# Fitting a nanobody to a trafficking protein particle complex subunit

The starting design is a nanobody whose three binding loops, CDR1 to CDR3, lie against a helix of its target, a trafficking protein particle complex subunit from Eumetazoa. All structures and all effects of sequence changes here are computed, not measured.

Target: MAVCVSVIGKENSPLYVWVGSGREELHLHYLAHTGLDVIQEKITSVTKTPGDTRDLYLGLLYATEEYKVFGYTTNTRIKFVIITDAANTTLRDNEIRMMFRRLHSLYTNVVCNPFYIPGHQISSREFDKGVAALVAGN

Starting design: EVQLVESGGGLVQPGGSLRLSCAASGFKVSYFAMSWVRQAPGKGLEWIGRINVVATTNYNPSLQSLVTISRDNSKNTLYLQMNSLRAEDTATYYCARKKPWSSDFDYWGQGTTVTVSS

In silico complex, binder last:
Amino acid sequence: MAVCVSVIGKENSPLYVWVGSGREELHLHYLAHTGLDVIQEKITSVTKTPGDTRDLYLGLLYATEEYKVFGYTTNTRIKFVIITDAANTTLRDNEIRMMFRRLHSLYTNVVCNPFYIPGHQISSREFDKGVAALVAGN
Amino acid sequence: EVQLVESGGGLVQPGGSLRLSCAASGFKVSYFAMSWVRQAPGKGLEWIGRINVVATTNYNPSLQSLVTISRDNSKNTLYLQMNSLRAEDTATYYCARKKPWSSDFDYWGQGTTVTVSS
Repeated sequence: MAVCVSVIGKENSPLYVWVGSGREELHLHYLAHTGLDVIQEKITSVTKTPGDTRDLYLGLLYATEEYKVFGYTTNTRIKFVIITDAANTTLRDNEIRMMFRRLHSLYTNVVCNPFYIPGHQISSREFDKGVAALVAGN
Repeated sequence: EVQLVESGGGLVQPGGSLRLSCAASGFKVSYFAMSWVRQAPGKGLEWIGRINVVATTNYNPSLQSLVTISRDNSKNTLYLQMNSLRAEDTATYYCARKKPWSSDFDYWGQGTTVTVSS
């Protein structure tokens, strides 16, 4: 089950952080922040070759006893982090990849709104509904 | 209530080694990025290094050959191992818990004093 969904801006500040009900919010913020550190290490080490087509989905970044942390980056240096329970058996790698593609689509709709100021926190009812549908498995 | 209590400081001769401890209560030390910071007499704060939630460490480049940060999750305790100590390592050593998404620390210990003198 997905327990945290994060959108992280170009300047590495959180633009949106959703944490599942009843979860330790501060702990999950730390896991997402550590995930950003791993994303930056992967970006720096993998994307040096000009002819190489980079997959936006980074896969599993790391795991703890309780959680698995997955990453994704856009070509515009926006990063996404999704965290699942470590015992999660319902969300396979392909389904996590699809969740990121849906999150990317939701983000794109936000930035296409001429009233949205890029780099600011996301405050959109449609985005909230999209994330709620995403974590519910719809 | 969140508390951090450093211990293990004292007088040590140049070239010696010392291990400092930071006992945490009120939270699990493995859930946070934890840092060691020191302050020499009359000087500003100097960041020593950090250990993150998956036990990956990062160090101040000027100190990385001299220090090792570790933790014992079962004792909820953070450690700083220091080797080849010199007079300039005389300082008060603090452990601190870092706020997520921020350069700030939200909790500090009282510090433990290390004096390196012959």

Numbering runs sequentially along each chain and follows no antibody scheme. In CDR1, Y31 meets target H27 and E66, while F32 and A33 rest against target Y30. In CDR2, V53 and V54 reach target Y62 on a nearby strand. In CDR3, P100 lies against the helix, and W101 sits between the helix and target I8 and P14. Each design is made from, and compared with, the best so far, called the current lead.

## CDR3 and the neighboring loops

Design 1 combines N52→L and P100→A. Binder N52 only grazes target T34, whereas P100 sits against target L26, H29 and Y30. The pair is predicted to diminish binding. No reliable placement emerges for the binder. Losing proline's rigidity may loosen CDR3, but either swap could be responsible.

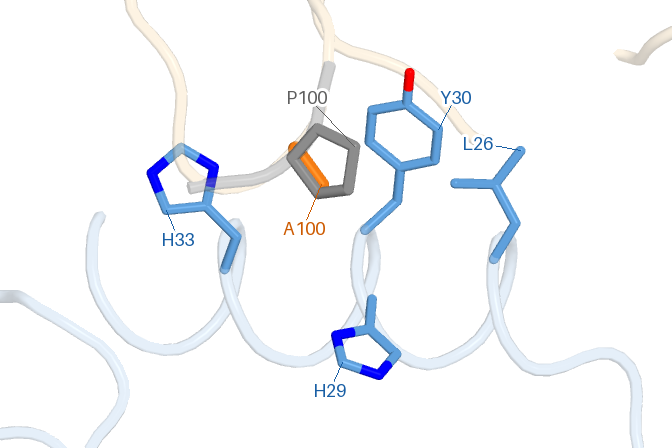
P100→A beside target L26, H29, Y30 and H33, with the old side chain gray, the new one orange and target residues blue. Only one of the repeated predictions is pictured each time, with dashes for its possible hydrogen bonds; the discussion ignores those that don't recur across predictions.

Design 2 makes K99→V and P100→I, replacing the same proline and a lysine whose backbone hydrogen-bonds to target Y30. These swaps are predicted to be harmful. The pose is uncertain, perhaps because two β-branched residues favor a different loop shape.

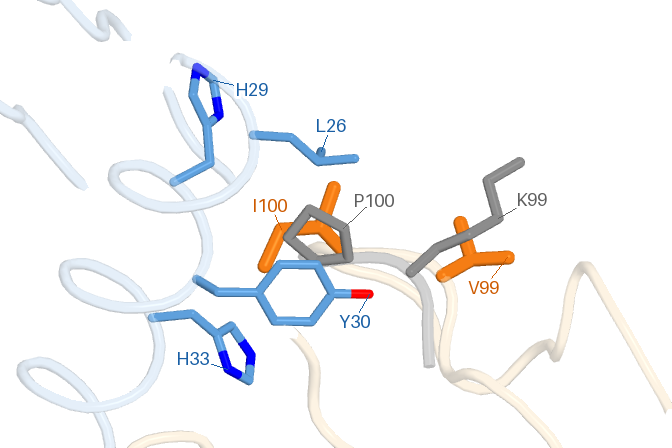
K99→V and P100→I near target L26, H29, Y30 and H33.

Design 3 pairs Y31→R with W101→F. Binder Y31 touches target H27 and hydrogen-bonds to E66. W101 contacts target I8, P14, H29, A32 and H33, with hydrogen bonds to both histidines. Predicted binding diminishes, and the start remains the current lead. The model gives no dependable pose, though phenylalanine, being smaller and lacking the indole NH, plausibly fills tryptophan's site poorly.

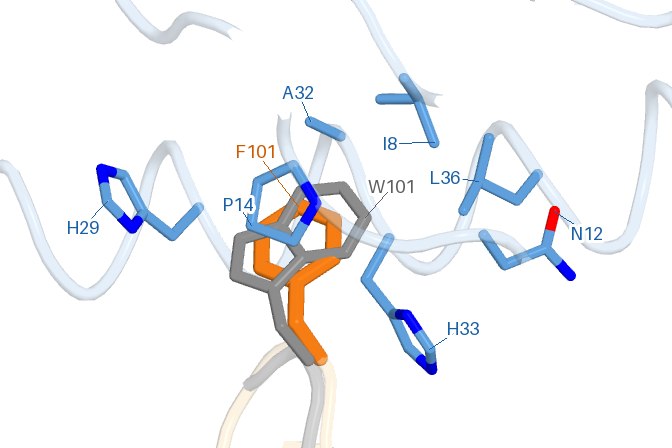
W101→F among target I8, P14, H29, A32 and H33.

## CDR1 and CDR2 along the helix

Design 4 takes Y31→R with V53→T, where the valine lies against target T34 and Y62. The combination is predicted to be harmless, but offers no gain and is not kept. R31 forms salt bridges with target E24 and E66, and T53 hydrogen-bonds to target T34. Such polar contacts may only repay the cost of shedding water. Arginine's acceptance here also suggests that W101→F is the liability in design 3.

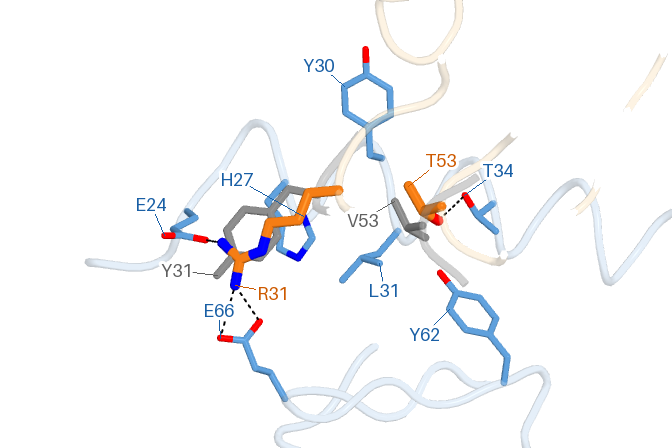
Y31→R and V53→T with target E24, H27, T34, Y62 and E66.

Design 5 carries Y31→F and A33→D, changing the tyrosine bonded to target E66 and the alanine against target Y30. Predicted binding is about unchanged, as is the choice of lead. F31 keeps target H27 but loses E66, D33 still meets target Y30, and binder R50 gains a salt bridge to target D37. The gains and losses may cancel.

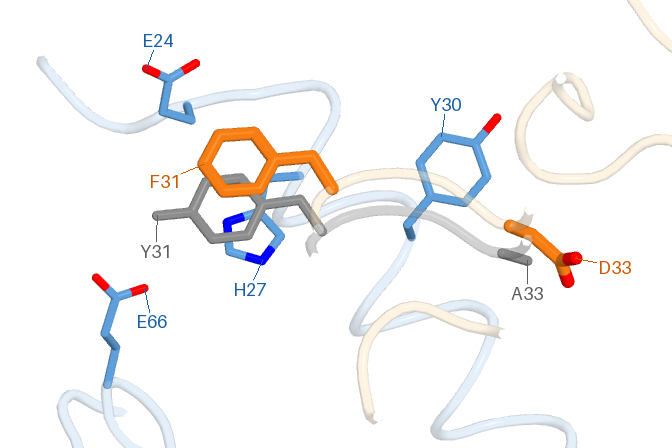
Y31→F and A33→D with target E24, H27, Y30 and E66.

Design 6 is N52→T alone, at the asparagine that brushes target T34. The swap is predicted to be neutral and is left behind. T52 finds no consistent partner and binder V53 loses target Y62, suggesting that neither contact contributes much here.

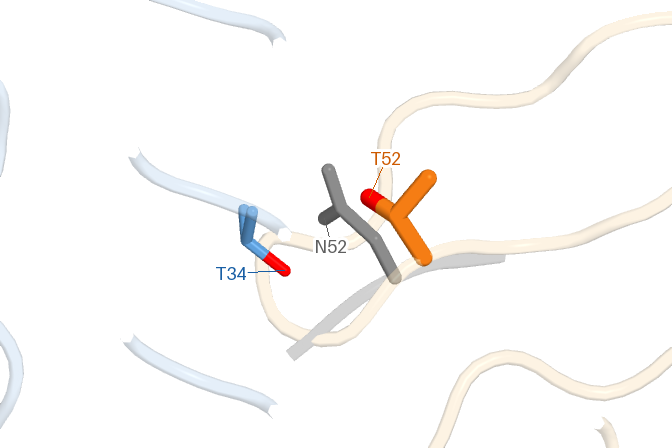
N52→T beside target T34.

Design 7, F32→A, removes a ring that rests on target L26 and Y30. It is predicted to boost binding and becomes the current lead. The alanine still touches target Y30, while binder Y31 picks up target E24 and V53 loses target Y62. A smaller residue may let CDR1 settle more comfortably against the helix.

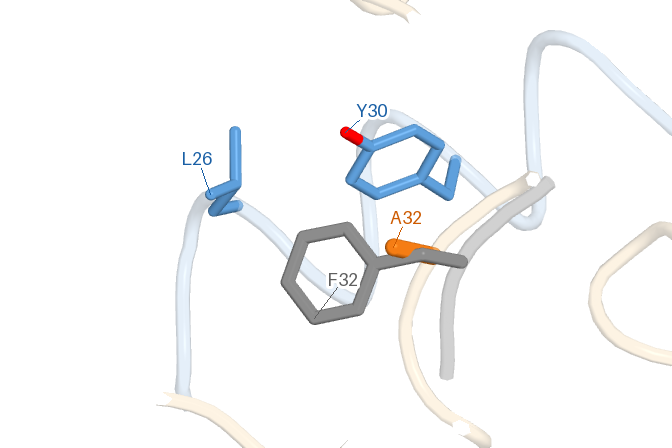
F32→A beside target L26 and Y30.

Design 8 makes A33→F, at the neighboring alanine that touches target Y30. Predicted binding gets a large boost, making this the current lead. The ring spans target Y30, H33 and T34, and binder R50 forms a salt bridge with target D37, although Y31 lets go of target E24. Phenylalanine probably covers a stretch of helix that alanine cannot reach.

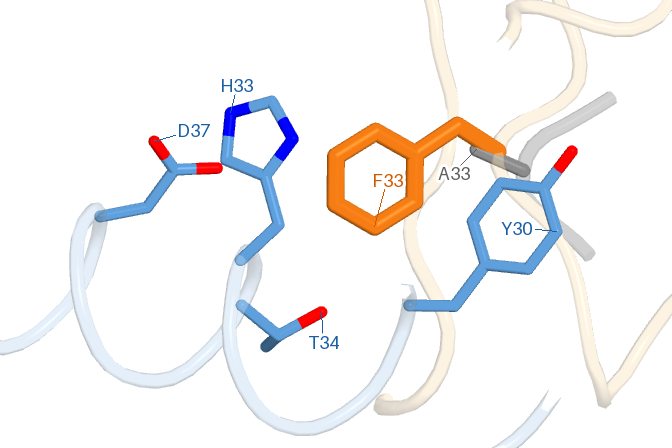
A33→F with target Y30, H33, T34 and D37.

## The flanks of the helix

Design 9 combines A32→Y and W101→M. Binder A32 touches target Y30, and W101 is surrounded by target residues including I8, P14, H33 and L36. The pair is predicted to be very harmful. With no trustworthy pose, the cause is open: tyrosine may bring back crowding in CDR1, and flexible methionine may be a poor substitute for a broad, flat ring.

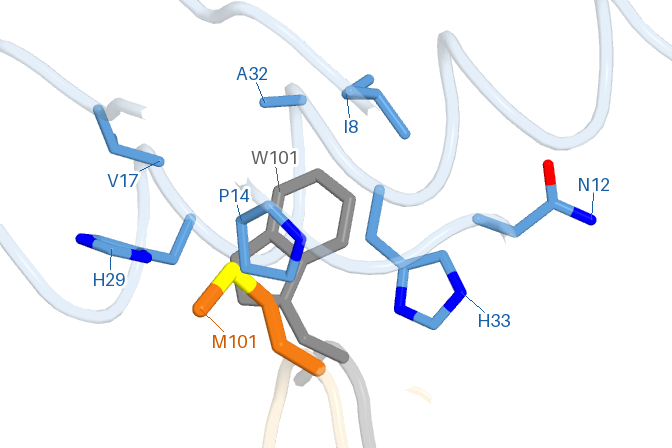
W101→M, with the variant laid onto the earlier design's pose, among target I8, P14, H29, A32 and H33.

Design 10 makes V53→H, where the valine now rests on target T34. This single swap is predicted to diminish binding sharply. The binder cannot be placed with confidence. Since valine-sized threonine is tolerated in design 4, histidine's bulk or shape is a likelier problem than its polarity.

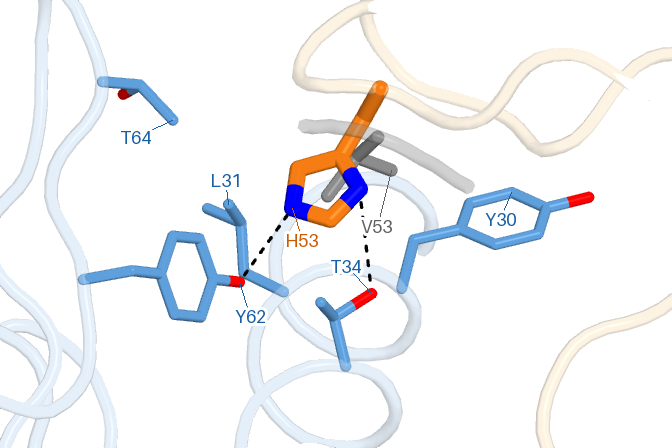
V53→H near target Y30, L31, T34, Y62 and T64.

Design 11 brings Y31→I and V54→I. The tyrosine contacts target H27 and E66, and the valine contacts target Y62. Together they are predicted to be helpful, and both enter the current lead. I31 retains only target H27, while I54 reaches target T34 as well as Y62. Binder N52 gains a hydrogen bond to target D37, and V53 meets target Y30. Closer CDR2 packing is a plausible reason, though neither swap is tested alone.

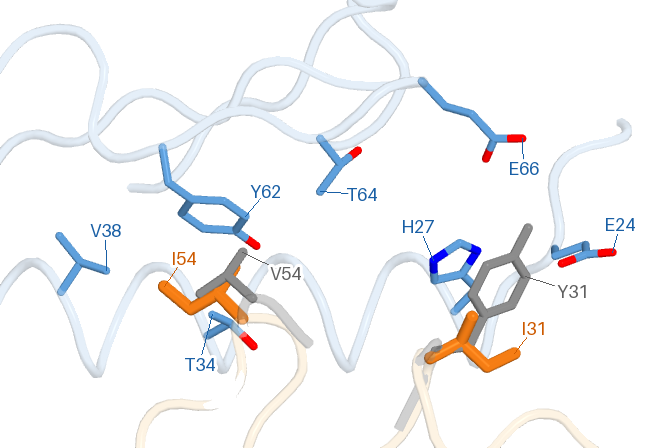
Y31→I and V54→I with target H27, T34, Y62 and E66.

## Around target Y30 and D37

Design 12, R50→K, alters the binder's salt-bridge partner for target D37. It is predicted to be harmless, with no advantage, so arginine stays. K50 makes no lasting contact, and binder N52 loses its bond to target D37. These polar links therefore seem dispensable.

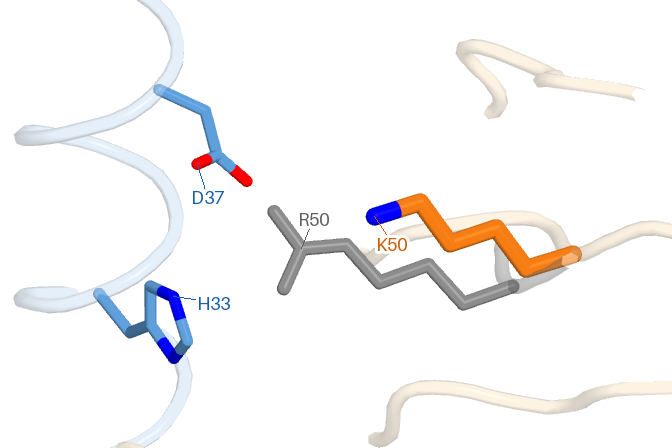
R50→K near target H33 and D37.

Design 13 makes R97→D, reversing the charge of a residue that only skims target L26 and Y30. Binding is predicted to diminish greatly. D97 still skims target Y30, and the contacts do not explain the drop. The arginine may support the loop's shape or a favorable charge balance.

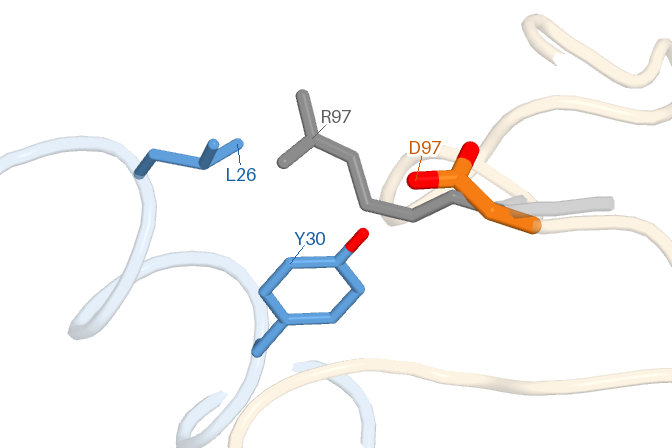
R97→D near target L26 and Y30.

Design 14 joins F33→W with K98→E. Binder F33 covers target Y30, H33 and T34, and the K98 backbone hydrogen-bonds to target Y30. The pair is predicted to boost binding and gives the new current lead. W33 keeps those neighbors, extends to target D37 and hydrogen-bonds to target T34. E98 preserves the backbone bond, while binder R50 loses its salt bridge. The larger ring and its NH offer one explanation, but the charge reversal may also contribute.

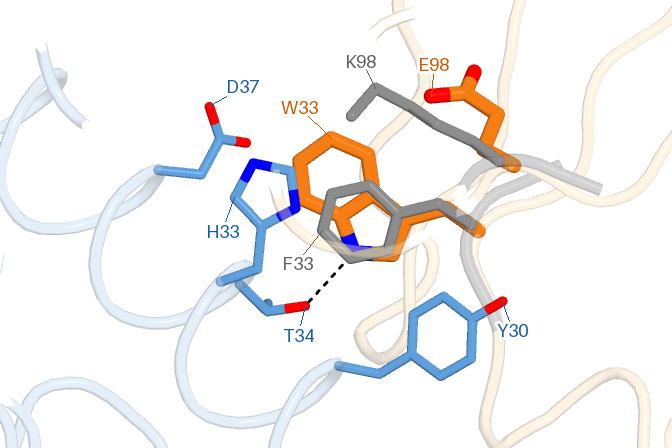
F33→W and K98→E with target Y30, H33, T34 and D37.

Design 15 makes A32→R and N52→D. The alanine touches target Y30, and the asparagine hydrogen-bonds to target D37. These swaps are predicted to be strongly harmful. R32 gains target L26 and a salt bridge to E24, but D52 puts a negative charge close to target D37. Repulsion, renewed bulk at binder position 32, or both could outweigh the added contacts.

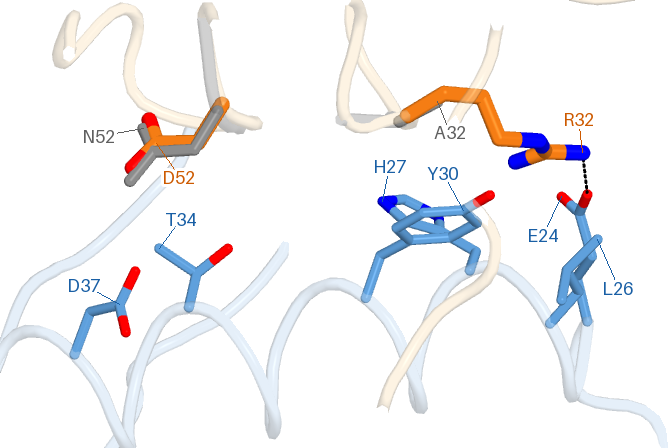
A32→R and N52→D with target E24, L26, Y30 and D37.

Design 16 combines I54→N and P100→I. Binder I54 lies on target T34 and Y62, and P100 on target L26, H29 and Y30. Predicted binding diminishes steeply. Both new residues keep the same partners, so contacts alone give no explanation. A polar amide may suit the CDR2 patch poorly, or CDR3 may miss proline's constraint.

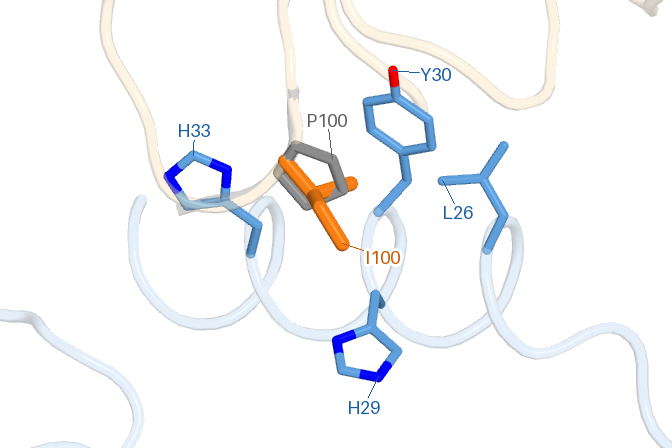
P100→I beside target L26, H29, Y30 and H33.

Design 17 makes K99→L, at a lysine now in only glancing contact with target Y30. The swap is predicted to make little difference and is not adopted. Leucine is just as marginal a contact, suggesting that this side chain has little to grip.

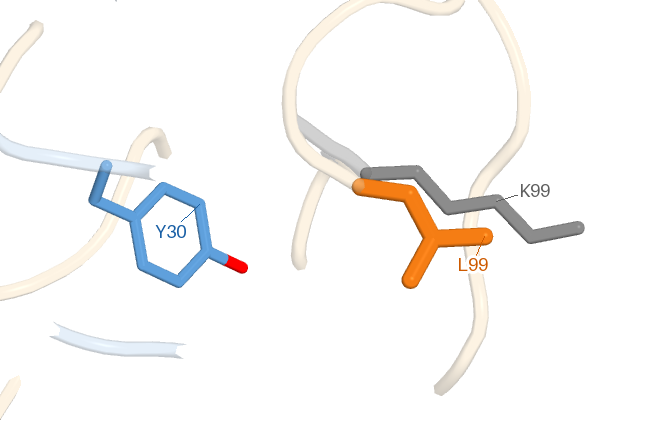
K99→L near target Y30.

## The whole interface

Design 14 is the best of the series. It carries Y31→I, F32→A, A33→W (by way of F), V54→I and K98→E. Its interface is modelled with confidence, and it is predicted to bind far better than the start.

Final design: EVQLVESGGGLVQPGGSLRLSCAASGFKVSIAWMSWVRQAPGKGLEWIGRINVIATTNYNPSLQSLVTISRDNSKNTLYLQMNSLRAEDTATYYCAREKPWSSDFDYWGQGTTVTVSS

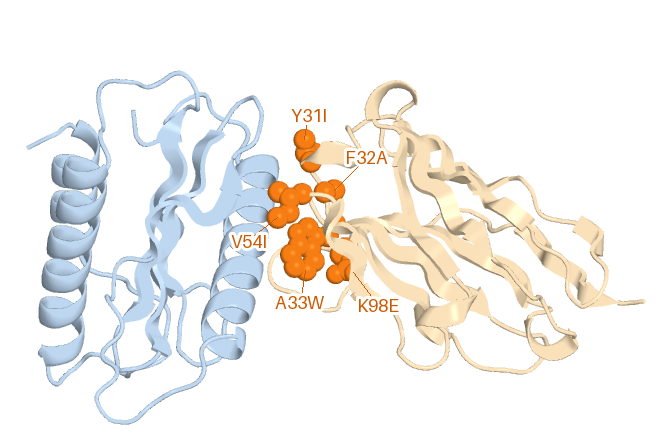
The final complex, with the target pale blue, the binder pale orange and side chains that differ from the start shown as orange spheres.

The predictions favor a binder that packs closely along the target helix from L26 to D37. The clearest preferences are a small residue at binder position 32 and a large aromatic at 33, covering target Y30, H33 and T34. In CDR2, they favor a compact side chain at 53 and, on paired evidence only, isoleucine at 54 against target T34 and Y62. In CDR3, they favor keeping R97, P100 and W101, although the latter two are only ever replaced alongside another swap. Binder position 31 appears permissive, and 50 and 99 each accept a substitute.

The predictions argue against bulk at binder position 32, histidine at 53, aspartate at 97 and, less certainly, a negative charge facing target D37. Extra salt bridges bring no dependable predicted gain, and a close fit to the helix appears to matter more.